# Mutating a nanobody against a transglycosylase SLT domain protein

The target is a transglycosylase SLT domain protein from an uncultured archaeon.

Target sequence: MKKLLFVIFMLCSAAAWAQDIYDNAELVTGCPAWILRGIAGTESGYNPAAVGDDGISVGMFQINERYHDERARKYGEYNPYNSEQAVLIAGYIMADNIRRLSDILDAIAAYRQGVTGVRKHGRTEWYVNKVYKYGVKKYHE

Starting nanobody, numbered sequentially along the chain: DVQLQASGGGSVQAGGSLRLSCVASQNLSDSNPMGWYRQVPGSQRERVALIRDDKIYYAGSVEGRFTISRDNAKNSIYLQMNNLKPEDSAVYYCRAFADRSYWGQGTQVTVSS

Here is the predicted structure of the unmutated complex.
């Protein structure tokens, strides 16, 4: 009885730990995993060492470090070069975009343009299309 | 955990120089990014310089005047600050990117005219 319950607990724990970083980020933040996968491909080609904007945008998700202190206060200190941590930050940004814009395509574009930029100028279609291309595996098979 | 100790701050007149040092408690490789940030009251910390491997990035306001360098044998980074201006006055922090991000305690730099 005791050994059987221990084995069941171990198996359940192991199964939970097998999720990829995008699935885990969806569970934690509510942002669909395919969007996060698409952003990673679009922003960096899945390169956790990527650096853009003269060193300000960093990692696989090109996290803008100008807002680091604000995000660290909300979500805890993070390393944007660590993709397991950065995907959560990207997910929280997207969850806020989805909440504020209601249209999922506008929310995706807002990752690049900001919510104000999308509201003022409309969404940038090339960015959304690229996120779809990387994020929807079935689309390219 | 990585602990960072920043030092070398002080008061200097405009046009002067200071050299900041930051020592890490653990060995870090060149592939671990490290950098200097500064903060004035009421603002978020801004990046001043970042080094990873052979790549160095500066804020536009300090380029040509500040030089970041790294000495892995001493687990240290440095910031040579030349031709200092009053607007360079801030608390300076070092940062290292390892298993997570780590920050040192600040060191005050004050530049008087």

All structures and binding changes here are computed predictions, not measurements.

## A to S at position 98

The likely effect of mutating A to S at position 98 is that predicted binding falls below that of the parent, the best design so far. In the parent, this CDR3 residue hydrogen bonds to target N79 through its backbone. Serine could in principle do the same, yet the model finds no reliable binding pose, so the contacts leave the loss unexplained.

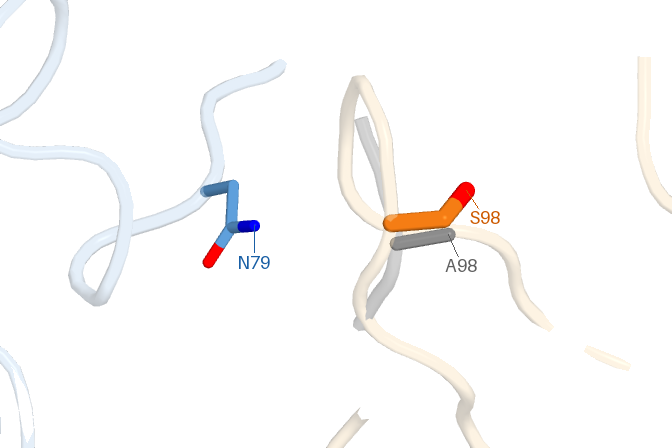
A to S at position 98 beside target N79, with the old side chain gray, the new one orange and target residues blue. The close-ups each come from a single predicted structure, whose polar contacts are dashed; the text counts only contacts that most of the models share.

## Y to W at position 57 and D to F at position 99

Judged against the parent, this pair confers diminished predicted binding. Binder Y57 in CDR2 rests against target V51, D54 and G55, while the backbone of binder D99 in CDR3 hydrogen bonds to target N82 and Q85. With the bulkier replacements, the nanobody's placement becomes uncertain. Either mutation could be responsible.

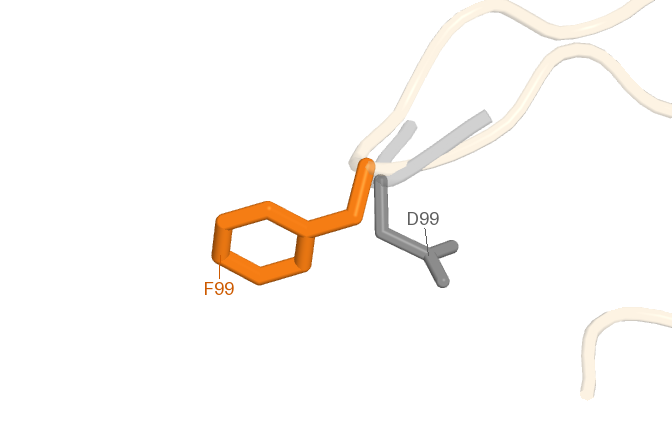
D to F at position 99, overlaid on the parent's pose, with no target residue near enough to draw.

## R to Q at position 95

Swapped into the parent, R to Q at position 95 is predicted to impair binding. This CDR3 arginine forms salt bridges with target E65 and E77, and both hydrogen bonds to and leans against target H68. The new design has no dependable pose, plausibly because neutral glutamine cannot pair with the acidic side chains as arginine does.

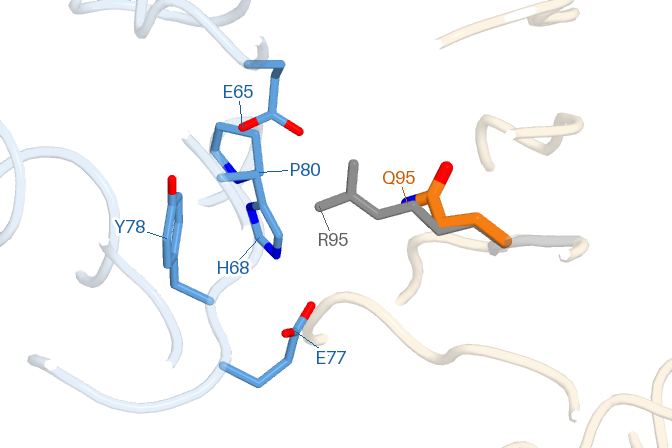
R to Q at position 95 on the parent's pose, near target E65, H68 and E77.

## R to L at position 52 and F to D at position 97

Should these mutations be adopted, the target is expected to be held more weakly. Binder R52 in CDR2 touches target A49 and hydrogen bonds to its backbone, while binder F97 in CDR3 lies against target N79, P80 and Y81. Leucine cannot make that hydrogen bond, and aspartate puts a charge where a ring was. No clear pose emerges, and this design cannot separate the two effects.

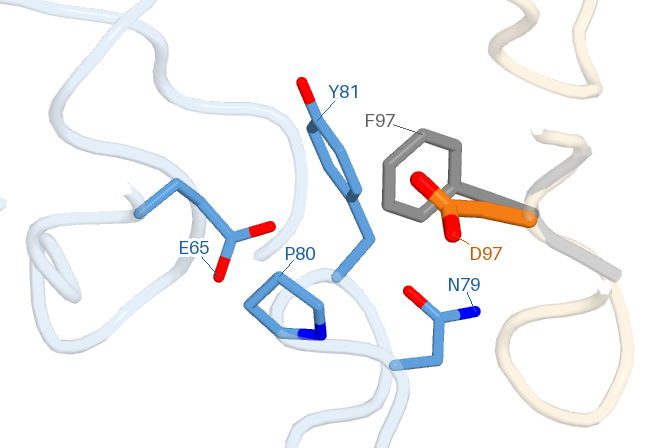
F to D at position 97 on the parent's pose, near target E65, N79, P80 and Y81.

## R to L at position 95

Changing R to L at position 95 seems to hurt predicted binding. Leucine offers hydrophobic bulk but cannot replace the salt bridges to target E65 and E77, and the model cannot settle on a complex. As with glutamine, the missing charge is a likely cause.

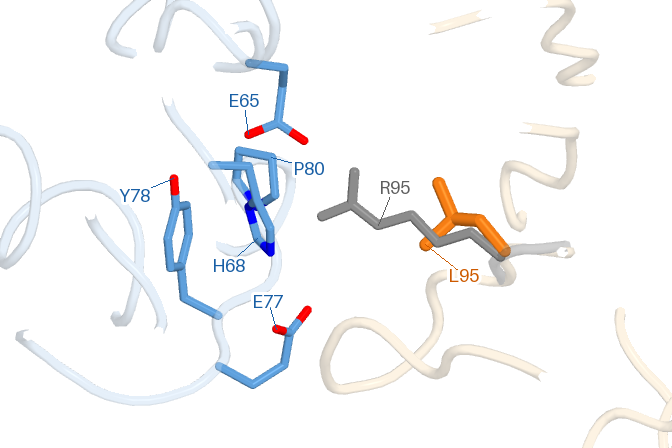
R to L at position 95 on the parent's pose, beside target E65, H68 and E77.

## R to L at position 52

The model predicts that R to L at position 52, on its own, weakens the interface. Arginine's hydrogen bond to the backbone of target A49 is no longer possible, and the pose is unreliable. That does not prove the bond essential, since a greasy leucine may simply suit this spot poorly.

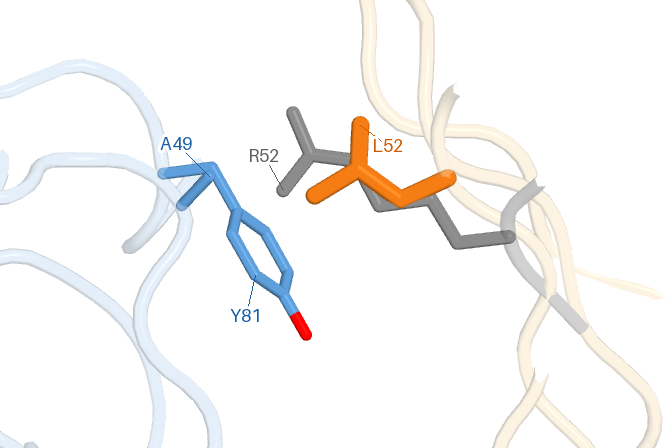
R to L at position 52, with target A49 and Y81.

## R to H at position 95

The predicted effect of mutating R to H at position 95 is that binding gets weaker. Histidine is shorter than arginine and mostly uncharged at neutral pH, so it is poorly equipped to span target E65 and E77, and no convincing pose appears. Together with glutamine and leucine, it suggests that this site needs a long, positive side chain.

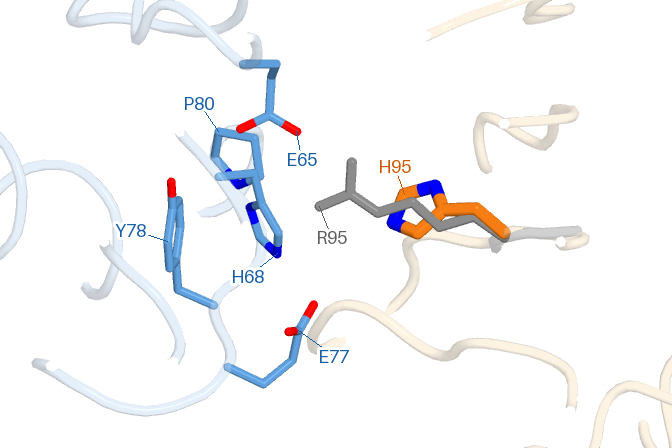
R to H at position 95 on the parent's pose, with target E65, H68 and E77.

## R to F at position 100 and S to V at position 101

Compared with the parent, still the starting nanobody, these CDR3 mutations lower predicted binding. Binder R100 only grazes target E77, N79 and Q85, whereas binder S101 hydrogen bonds to target E77 and nestles against it and N79. Valine lacks serine's hydroxyl, which may explain why the pose becomes doubtful, though phenylalanine could also contribute.

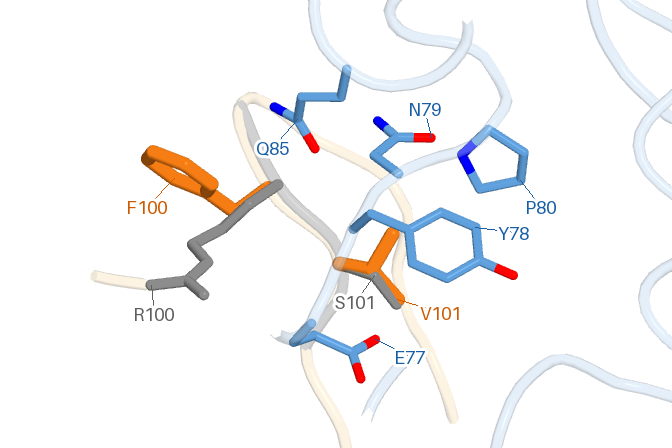
R to F at position 100 and S to V at position 101 on the parent's pose, near target E77, N79 and Q85.

## R to T at position 52 and D to G at position 54

Introduced into the parent, this CDR2 pair is predicted to boost binding. Binder T52 gives up arginine's contacts with target A49 and just brushes target Y81. Binder position 54 makes no lasting contact before or after. The A49 hydrogen bond thus appears dispensable here, but the contacts do not explain the gain, and neither mutation can be credited alone. This design becomes the parent.

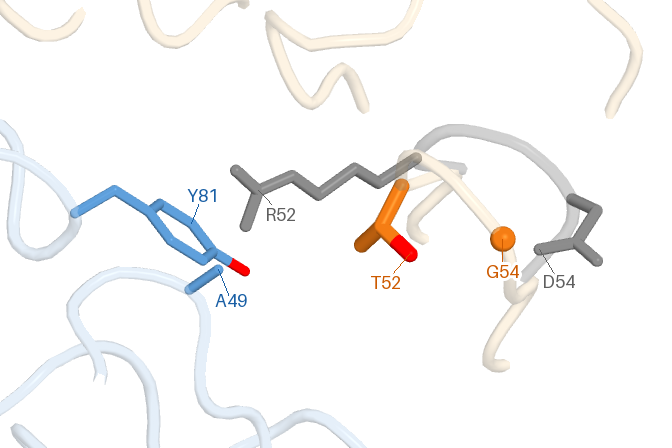
R to T at position 52 and D to G at position 54, with target A49 and Y81.

## R to S at position 100

With R to S at position 100 adopted, the target is expected to be held far more tightly. In this parent, the arginine lightly touches target N79 and Q85. Serine keeps those glancing contacts and adds another with target E77, too little to explain so large a gain. One possibility is that a small side chain lets CDR3 settle more easily against the target. The mutation is carried forward.

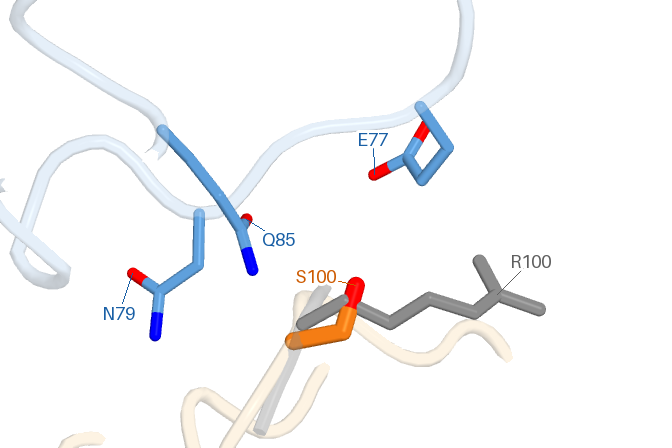
R to S at position 100, with target E77, N79 and Q85.

## S to H at position 100 and S to K at position 101

These two mutations seem to hurt predicted binding badly. In the parent, binder S100 skims the target while S101 hydrogen bonds to target E77 and sits against N79. Lysine might look like a good partner for that glutamate, but the model finds no trustworthy pose. The larger side chains may crowd this stretch of the interface.

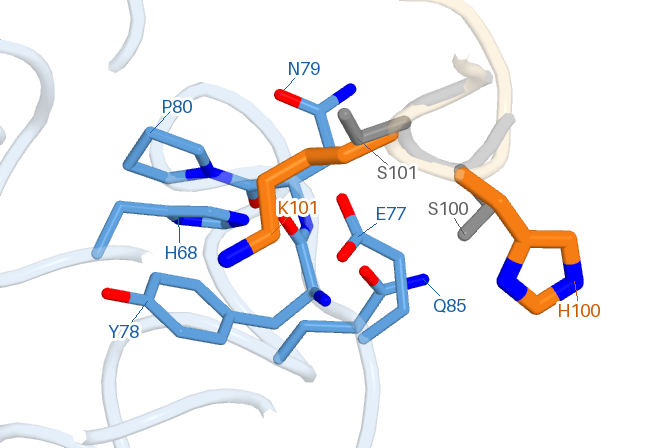
S to H at position 100 and S to K at position 101 on the parent's pose, near target H68, E77, N79 and Q85.

## D to G at position 53 and Y to M at position 58

According to the model, this CDR2 pair strengthens the predicted interface. Binder position 53 has no stable target contact as either residue, and M58 grazes target D54 just as tyrosine does. The contacts offer no explanation, although removing a negative charge might help against an acidic surface, and glycine might let the loop relax. Both mutations join the parent.

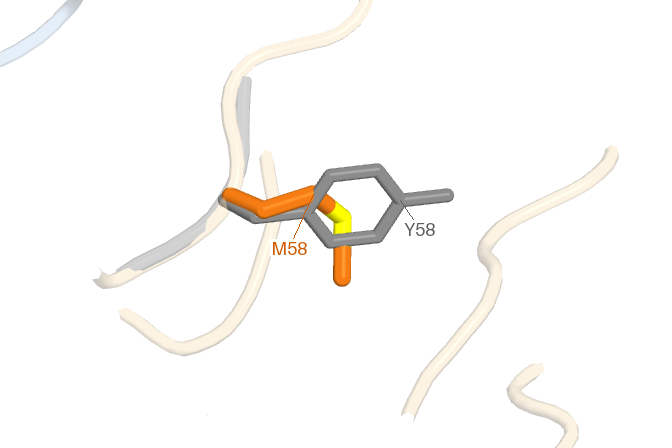
Y to M at position 58, with no target residue close enough to draw.

## P to Y at position 33 and R to L at position 95

The predicted effect of this pair is that binding gets much weaker. Binder P33 in CDR1 rests on target Y81, and binder R95 still bridges target E65 and E77. With both replaced, the nanobody cannot be placed with confidence. Leucine at position 95 is already unfavorable alone in the starting nanobody, so the tyrosine's own effect remains unknown.

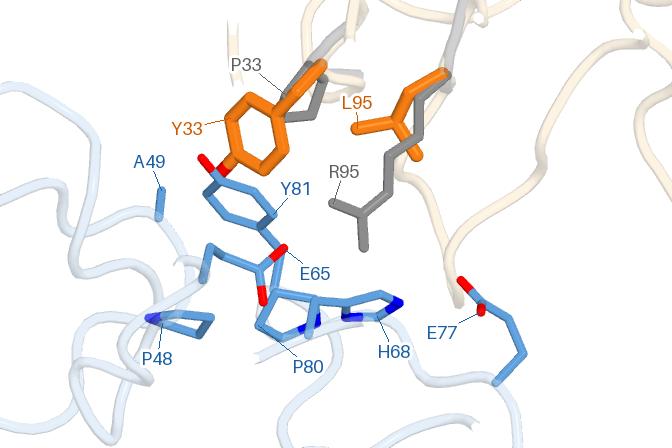
P to Y at position 33 and R to L at position 95 on the parent's pose, near target E65, H68, E77 and Y81.

## F to L at position 97

Judged against the parent, F to L at position 97 greatly diminishes predicted binding. Phenylalanine covers target N79, P80 and Y81, whereas the leucine design has no well-defined pose. Hydrophobicity alone is apparently insufficient: a broad, flat ring probably fits the target's proline and tyrosine better than a branched chain does.

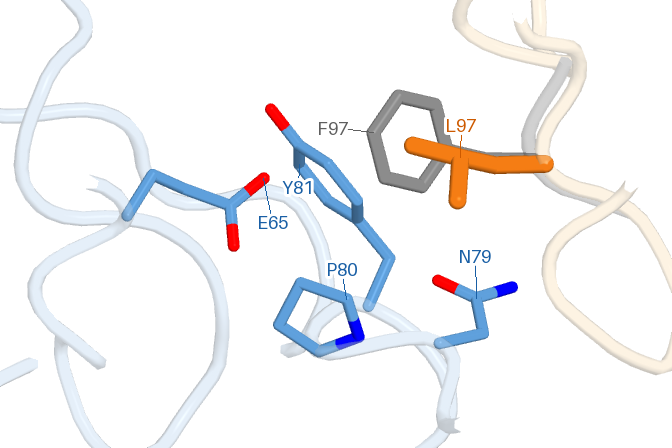
F to L at position 97, with target E65, N79, P80 and Y81.

## M to Y at position 58 and A to Y at position 98

Swapped into the parent, these mutations are predicted to impair binding. The restored binder Y58 brushes target D54 as methionine does, and binder Y98 keeps alanine's backbone hydrogen bond to target N79. The unchanged contacts reveal neither the cause of the loss nor which mutation is behind it.

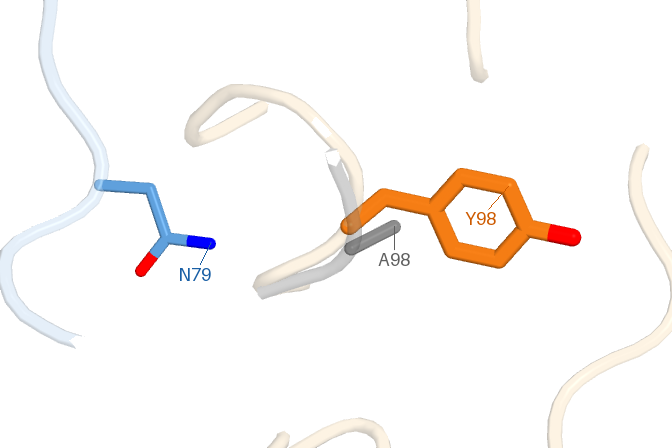
A to Y at position 98, with target N79.

## L to S at position 50 and R to Q at position 95

Should this pair be adopted, the target is expected to be held far more weakly. The nanobody shifts to a different pose. Binder L50 in CDR2 only skims target G55 and Y81, while S50 presses against target E77 and hydrogen bonds to it. Binder Q95 trades arginine's salt bridges and its hold on target H68 for contact with target G76 and a hydrogen bond to the E77 backbone. These new contacts apparently fail to make up for those lost, and the parent stays.

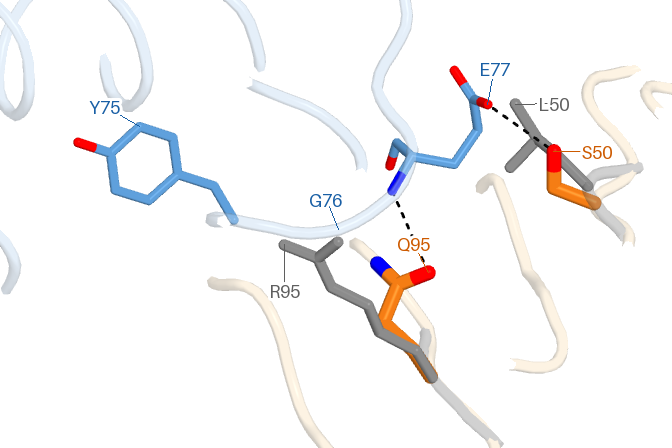
L to S at position 50 and R to Q at position 95, with the parent overlaid on the new pose near target Y75, G76 and E77.

## The best design and what the predictions favor

The best design combines R to T at position 52, D to G at positions 53 and 54, Y to M at position 58 and R to S at position 100. Its interface is modelled with confidence, and its predicted binding is far better than the starting nanobody's.

Final sequence: DVQLQASGGGSVQAGGSLRLSCVASQNLSDSNPMGWYRQVPGSQRERVALITGGKIYMAGSVEGRFTISRDNAKNSIYLQMNNLKPEDSAVYYCRAFADSSYWGQGTQVTVSS

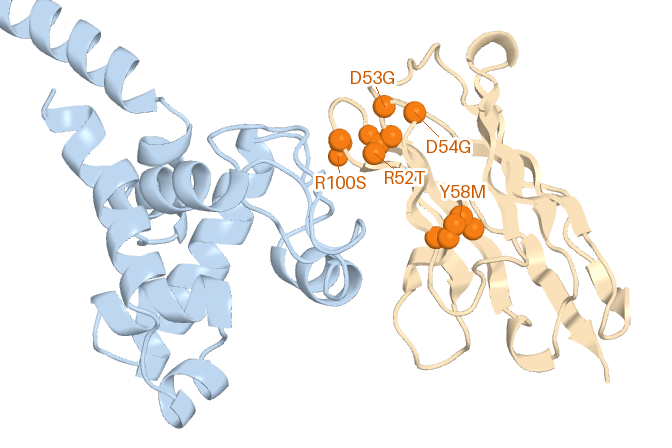
The whole final complex, with the target pale blue, the binder pale orange and side chains that differ from the start as orange spheres.

The predictions favor preserving the core of CDR3. Binder position 95 calls for arginine's reach and charge opposite target E65 and E77, and position 97 for an aromatic ring against target N79, P80 and Y81. Alanine suits binder position 98. A small hydroxyl side chain appears to suit position 101, though it is only mutated alongside position 100.

Other contacts persist from the start. Binder P33 meets target Y81, binder Y57 covers target V51, D54 and G55, and the backbone of binder D99 bonds to target N82 and Q85. In the framework, where no alternatives are tested, Q44 and R45 engage target D69 and E70 between them, R47 bonds to the backbone of target D54 and G55, and W103 bonds to target E77.

The predicted gains come from smaller side chains at or beyond the edge of the interface, most clearly serine at binder position 100, with the CDR2 mutations supported only as pairs. The predictions argue against replacing binder R95, removing the ring at position 97, putting leucine at position 52, or placing larger residues than serine at both positions 100 and 101.